# Mutating a minibinder against TsaE

The starting design is a 68-residue minibinder that lays its first strand alongside a strand of its target, the bacterial tRNA threonylcarbamoyladenosine biosynthesis protein TsaE. All structures and binding effects described here are computed, and none has been measured.

Target sequence: MKLKQMLFSSPEQTKNFARKVAALLKPRDIVILRGELGAGKTLFVQGLAEGLGVSDPELVRSPTFTLIHEYQGKLPLFHFDFYRLENVQEALALGLDEYFEGEGVSVIEWGNKFPTVLPERAYVIELKVISEAVREIILSPNIREKLQC

Starting design: RRELVIEYQFLLPDGRVVGPFVFRFPRGSGLLRENARRARRFRRFLRRQPRPLTPREFERIFRRFFRR

Modelled complex:
């Protein structure tokens, strides 16, 4: 198995891990967040924002719409949510190349809905609900290597 | 619904918030792609500014670039 599994039992552990991930991120990095509703994806984005030095990360919210939110920390953080997109043409029409090739970091909730719009270099982080209190975190090899897990 | 709704929100370096700005696009129209082009122009403009914009300046300029 090429993916490493980790178990977290609190929101604080999820945010702590997200801060560690943020410390590794550089311009043009892309993080794809997979997971069901309630798995902690927005909480993870809050932790990324904290790790990047965003001054009020609690303003990161669960999507009601397709979100394109920008937060300024040490690097710009571009927050997308593909949940409400219905097809690949809508995803292509967002102009993702501008964000992916720019100077910031992109984080994409539900990014796996349209894999053809995503570069293979993207990091993939999956949040799975194991129980009410427990989440499993699964990492793609490229980010696992950077974290040296 | 037959609309795609996009929300823009900016949290500036000083911690002040600009937005949210909510745009509604009929699905299947070319308006979403046009909106992406406007966003590219806005971001290019921001990169050329010699100093950070105040929230009021940021909002005024954002609205100018995204005028429909």
């Amino acid at each position: 198995m090429k993916l490493k599994q980790m178990l977290f039992s609190s929101p604080e552990q999820t945010k702590n891990f997200a801060r560690k991930v943020a410390a590794l991120l550089k311009p043009r990095d892309i993080v794809i967040l997979r997971g069901e509703l309630g798995a902690g994806k927005t909480l993870f984005v809050q932790g990324l924002a904290e790790g990047l030095g965003v001054s009020d990360p609690e303003l990161v919210r669960s999507p009601t719409f397709t979100l394109i939110h920008e937060y300024q920390g040490k690097l710009p953080l571009f927050h997308f949510d593909f949940y409400r997109l219905e097809n690949v043409q809508e995803a292509l029409a967002l102009g993702l190349d501008e964000y992916f090739e720019g100077e910031g970091v992109s984080v994409i909730e539900w990014g796996n809905k349209f894999p053809t719009v995503l570069p293979e270099r993207a990091y993939v982080i999956e949040l799975k609900v194991i129980s009410e209190a427990v989440r499993e975190i699964i990492l793609s090899p490229n980010i696992r290597e950077k974290l040296q897990c | 619904r037959r609309e795609l709704v996009i929300e823009y929100q900016f949290l500036l370096p000083d911690g002040r918030v600009v937005g949210p700005f909510v745009f509604r696009f009929p699905r299947g129209s070319g308006l979403l792609r046009e909106n992406a082009r406007r966003a590219r122009r806005f971001r290019r403009f921001l990169r050329r500014q010699p100093r950070p914009l105040t929230p009021r300046e940021f909002e005024r300029i954002f609205r100018r670039f995204f005028r429909r």

Binder residues V5, E7, Q9 and L11 form backbone hydrogen bonds along the target stretch from T66 to Q72. In a binder loop, R27 pairs with target E86 and E90. The binder's first helix rests L32 against target E90, A93 and L94, while its R40 and R43 reach target E98 and E70, respectively. This design is the first running best.

## 1. R27Q and R43Y

Is binding to the target preserved in the variant with R27Q and R43Y?

Prediction: No, it's reduced. Binder R27 forms salt bridges with target E86 and E90, and binder R43 forms one with target E70. Neither replacement is charged, and the variant cannot be placed reliably on the target. Lost charge pairing is a plausible cause, though the two mutations cannot be judged separately.

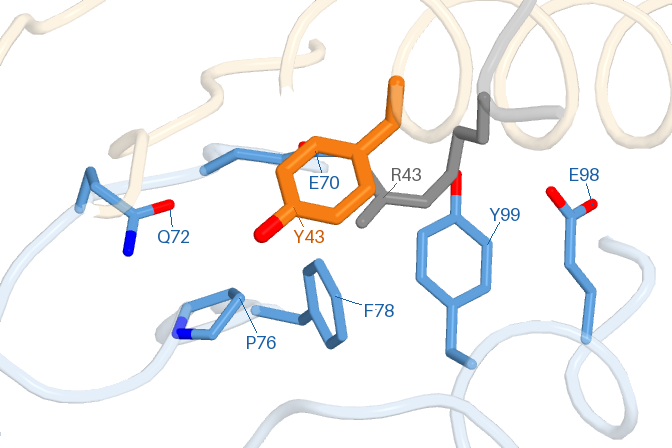
R43Y laid onto the earlier pose, with the old side chain in gray, the new one in orange and target residues, including E70, F78 and Y99, in blue. Dashes in these pictures mark polar contacts in a single prediction; some don't hold up in repeat predictions, and the text doesn't count them.

## 2. R1M

If we introduce R1M, should we expect the binder to improve?

Prediction: No, expect a decline. R1, at the binder's N-terminus, only grazes target E86, yet with methionine no dependable binding mode emerges. So faint a contact does little to explain the result.

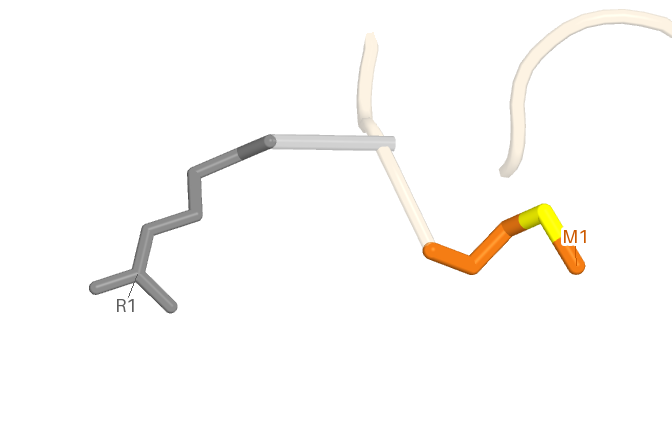
R1M laid onto the earlier pose, with no target residue near enough to draw.

## 3. I6T and E7K

Is the variant with I6T and E7K worth synthesizing if the goal is tighter binding?

Prediction: No, it probably binds worse. In the binder's first strand, I6 brushes target T66 and L94, while E7 pairs with the backbone of target T66 and I68 and hydrogen-bonds to H69. The variant's placement is uncertain. Added polarity at position 6, reversed charge at position 7, or both could be responsible.

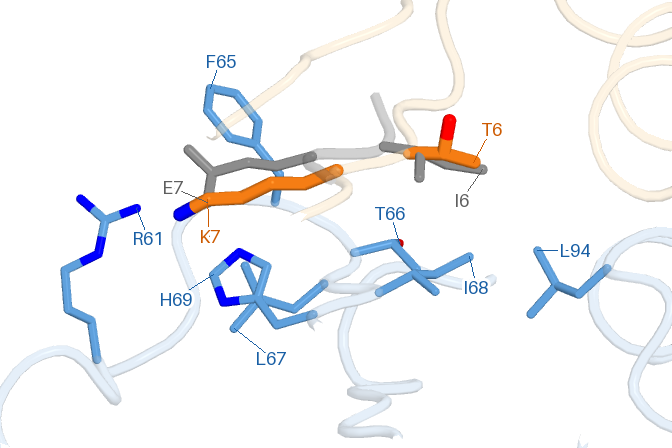
I6T and E7K laid onto the earlier pose, near target R61, T66, I68, H69 and L94.

## 4. R1M and Y8R

Is the variant with R1M and Y8R worse at binding than the running best?

Prediction: No, it's better, and both mutations are carried forward. Binder M1 makes no lasting contact. In the first strand, R8 keeps tyrosine's contact with target I68 and adds a hydrogen bond to target Y99. Since R1M alone fares worse, the gain points to Y8R, whose long, positive side chain plausibly suits this acidic face.

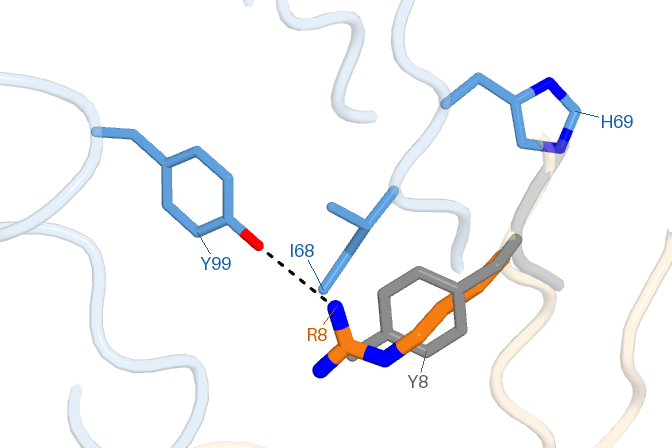
Y8R with target I68, H69 and Y99.

## 5. E7D

Is binding to the target preserved in the E7D variant?

Prediction: Preserved and improved, so D7 joins the running best. The shorter acid gives up a salt bridge to target R61 but keeps the hydrogen bond to target H69. Its backbone partners move from target T66 and I68 to I68 and E70. The strand thus shifts register, which may seat the binder more favorably.

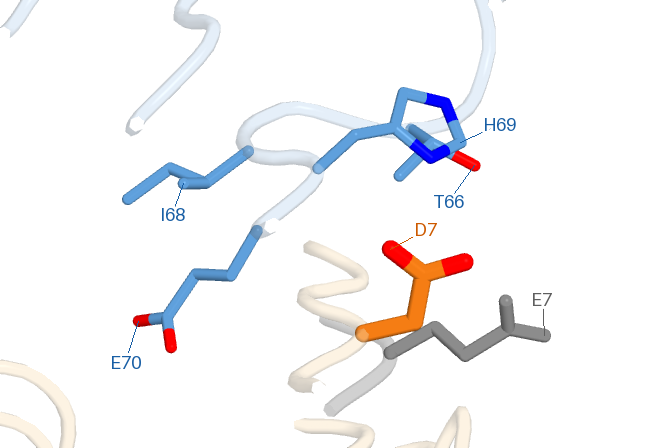
E7D, with the old binder laid onto the new pose, beside target T66, I68, H69 and E70.

## 6. D7R

If we introduce D7R, should we expect the binder to improve?

Prediction: No, expect it to lose ground. Arginine retains aspartate's contacts with target I68, H69 and E70 and even adds a hydrogen bond to T66, so the contacts don't explain the decline. Positive charge may be unwelcome here, which would also fit the variant containing E7K.

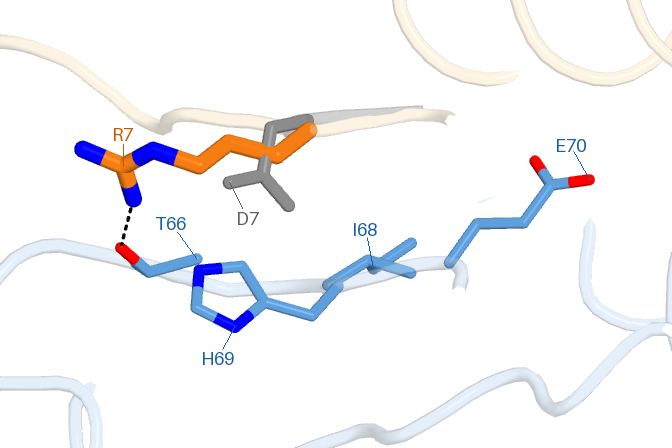
D7R with target T66, I68, H69 and E70.

## 7. L4W

Is the L4W variant worth synthesizing for tighter binding?

Prediction: Yes, likely worth it, and it becomes the running best. Near the start of the binder's first strand, leucine rests against target L67 alone. Tryptophan keeps that contact and extends to target R84 and L85. Its broad ring probably covers surface that leucine leaves exposed.

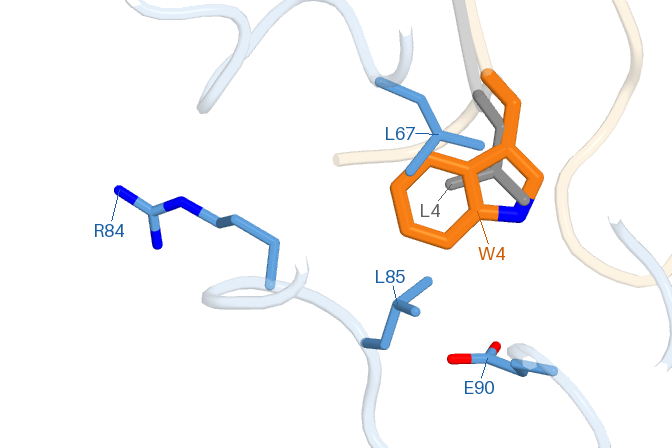
L4W with target L67, R84, L85 and E90.

## 8. V17A

Is the V17A variant worse at binding than the running best?

Prediction: No, they're comparable, and V17 stays. In the binder's second strand, valine and alanine both touch target Q72. Some contacts shift elsewhere, but valine's extra bulk appears to matter little.

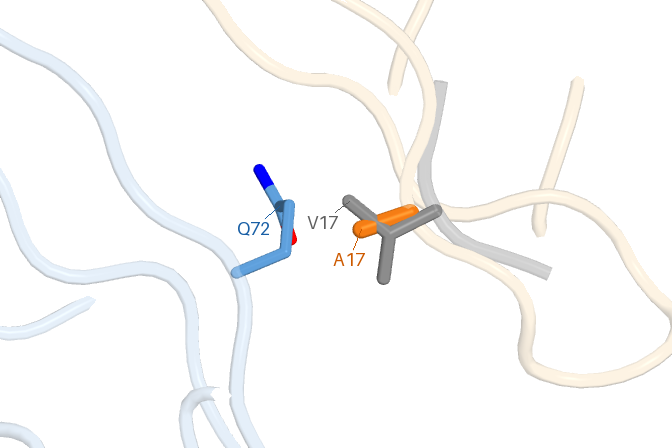
V17A with target Q72.

## 9. L32E

Is binding to the target preserved in the L32E variant?

Prediction: No, it's greatly reduced. L32, in the binder's first helix, lies against target L94, and glutamate does the same. The likely cost is chemical: a carboxylate pressed against a leucine sheds water without gaining a polar partner.

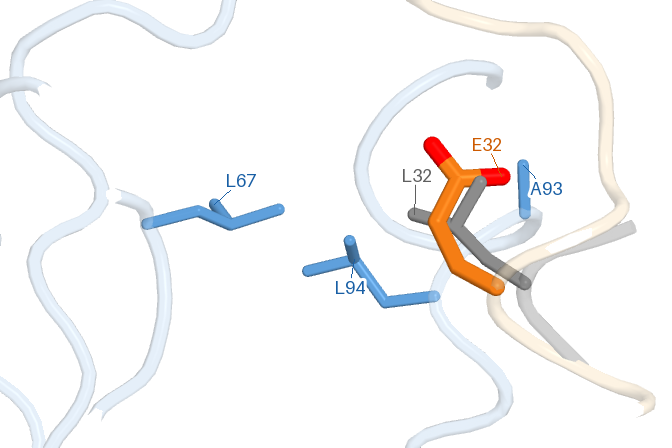
L32E with target L67, A93 and L94.

## 10. R8W

If we introduce R8W, should we expect the binder to improve?

Prediction: No, expect a steep decline. In the running best, R8 forms a salt bridge with target E70 and a hydrogen bond with target Y99. With tryptophan, no convincing complex emerges. A rigid, neutral ring presumably cannot stand in for that charged link.

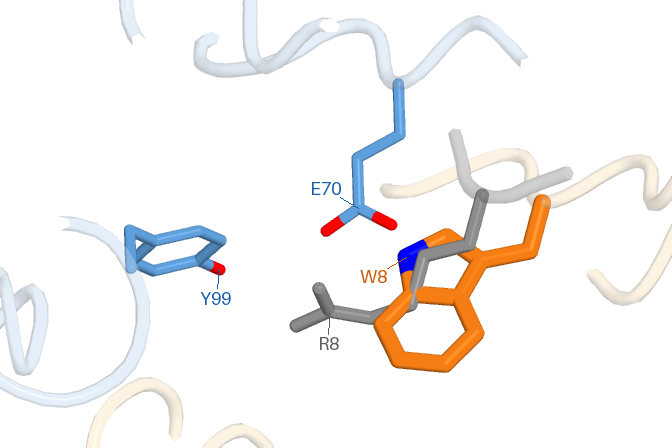
R8W laid onto the earlier pose, beside target E70 and Y99.

## 11. F10H and R33L

Is the variant with F10H and R33L worth making if the goal is tighter binding?

Prediction: No, it probably binds far worse. On the binder's first strand, F10 only skims target Q72. On its first helix, R33 pairs with target D97, touches G95 and hydrogen-bonds to the backbone of L92. How the variant would sit is unclear. R33 has more contacts to lose, but this pair cannot assign the blame.

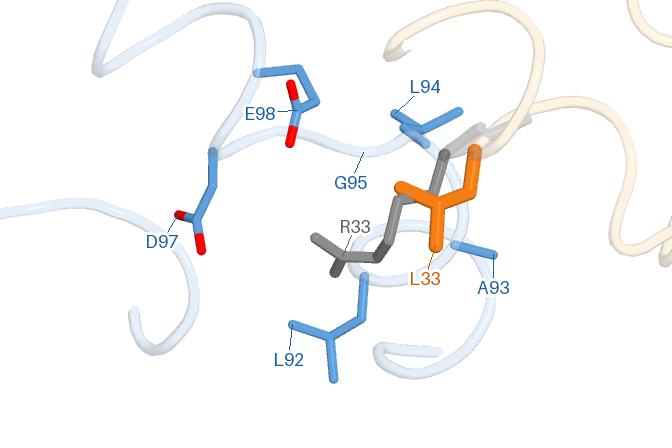
R33L with target L92, G95, D97 and their neighbors.

## 12. W4H

Is the W4H variant worse at binding than the running best?

Prediction: No, they're about level, and W4 stays. Histidine keeps the contact with target L67, loses those with R84 and L85, and gains a hydrogen bond to target E90. That polar contact may offset the smaller ring's reduced coverage.

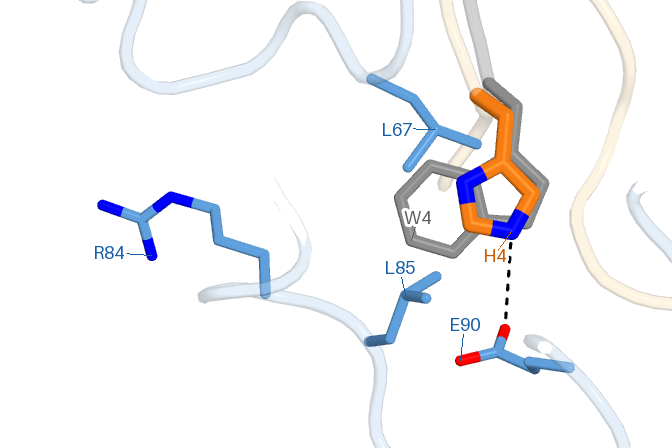
W4H with target L67, R84, L85 and E90.

## 13. R8I

Is binding to the target preserved in the R8I variant?

Prediction: No, it falls sharply, and the binder's position becomes uncertain. Isoleucine generally suits strands, but it cannot supply arginine's salt bridge to target E70 or hydrogen bond to target Y99. Together with R8W, this suggests that the position depends on arginine's charge and reach.

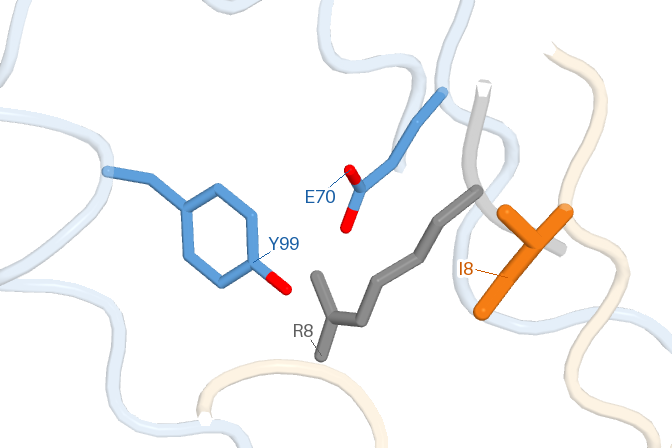
R8I with target E70 and Y99.

## 14. L32F

If we introduce L32F, should we expect the binder to improve?

Prediction: No, expect no meaningful change, so L32 stays. Phenylalanine keeps the contact with target L94 and also reaches target L67 and I68, without evident benefit. Set beside L32E, this suggests that being nonpolar matters more here than being large.

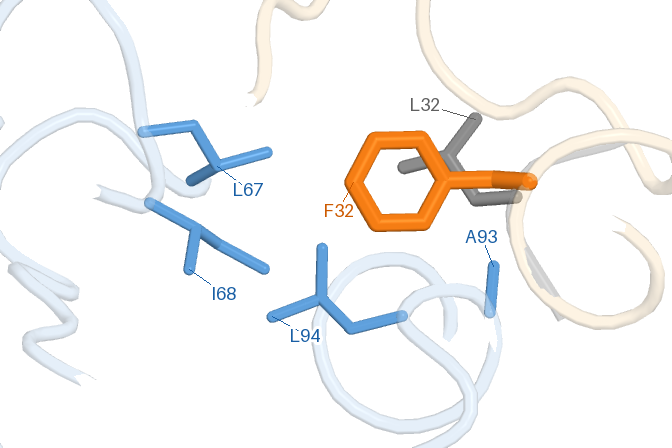
L32F with target L67, I68, A93 and L94.

## 15. W4F and R8N

Is the variant with W4F and R8N worth synthesizing for tighter binding?

Prediction: No, it probably binds much worse. Binder F4 still meets target L67 and L85, trading R84 for E90. Binder N8 hydrogen-bonds to target E70 but loses the salt bridge and the link to target Y99. The decline fits the other replacements of R8, although W4F may contribute.

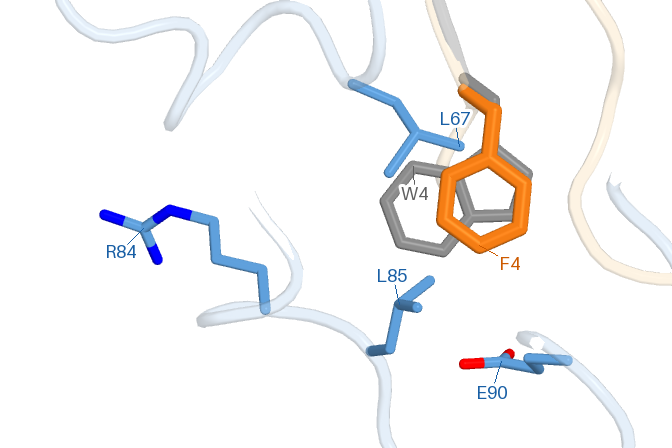
W4F with target L67, R84, L85 and E90.

## 16. R33F

Is the R33F variant worse at binding than the running best?

Prediction: Yes, far worse, and it finds no reliable seat on the target. Phenylalanine can neither pair with target D97 nor donate a side-chain hydrogen bond to the backbone of target L92. This single mutation shows that binder R33 matters in the model, probably through its polar contacts.

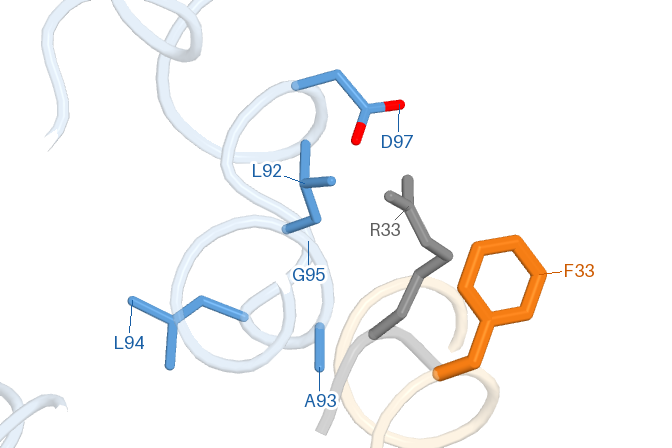
R33F laid onto the earlier pose, near target L92, G95 and D97.

## 17. D7Y

Is binding to the target preserved in the D7Y variant?

Prediction: Preserved and improved, and Y7 is carried forward. The backbone pairing with target I68 and E70 remains. Tyrosine loses the hydrogen bond to target H69 but still lies against it, and now also covers target T66. The broader packing may explain the gain, and negative charge is evidently not required.

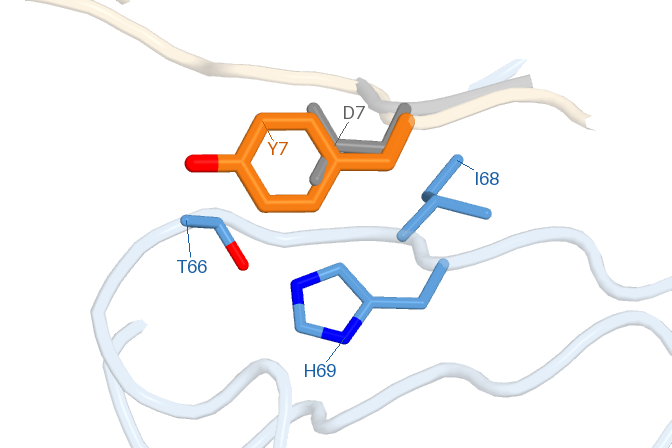
D7Y with target T66, I68 and H69.

## 18. I6L

If we introduce I6L, should we expect the binder to improve?

Prediction: No, expect a decline. Binder I6 touches target I68 and E70, whereas leucine keeps only I68. Nearby, binder Y7 loses its contact with target T66, and binder Q9 loses its backbone bond to target E70. Isoleucine's branching near the backbone may help hold the strand in shape.

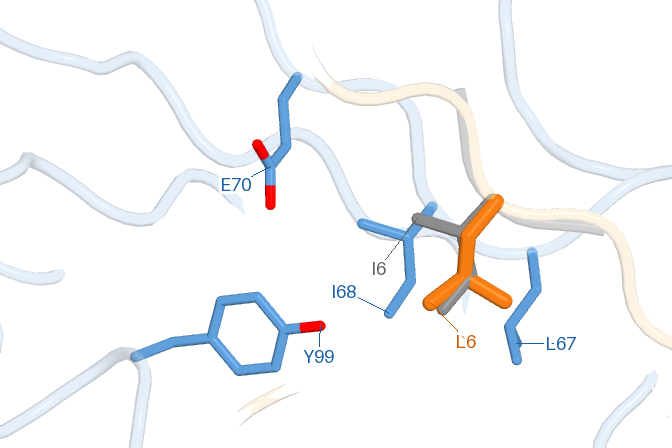
I6L with target L67, I68, E70 and Y99.

## What TsaE wants from a binder

The best design overall carries R1M, L4W, E7Y (by way of aspartate) and Y8R. It is predicted to bind far better than the start, and its interface is modelled with confidence.

Final design: MREWVIYRQFLLPDGRVVGPFVFRFPRGSGLLRENARRARRFRRFLRRQPRPLTPREFERIFRRFFRR

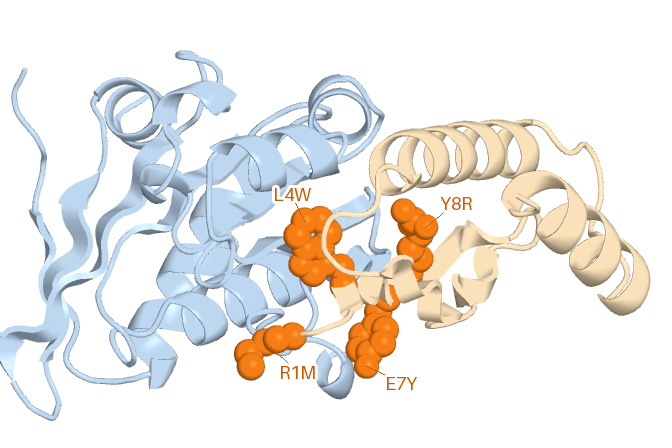
The whole final complex, with the target in pale blue, the binder in pale orange and side chains that differ from the start as orange spheres.

The predictions favor a binder strand paired with target T66 through Q72. Along that strand, they favor a ring at position 4 (tryptophan or histidine) against target L67, isoleucine at 6, tyrosine at 7 over target T66 and H69, and especially arginine at 8, linking target E70 and Y99.

On the binder's helix, they favor a nonpolar residue at 32, leucine or phenylalanine, against target L94, and arginine at 33 facing target D97. Binder R27, R37, R40, R43 and R47 also pair with target glutamates, though none is tested alone. Binder position 17 tolerates alanine.

The changes to avoid, by these predictions, are neutral replacements for binder R8 or R33, an acid at 32, leucine at 6 and probably positive charge at 7.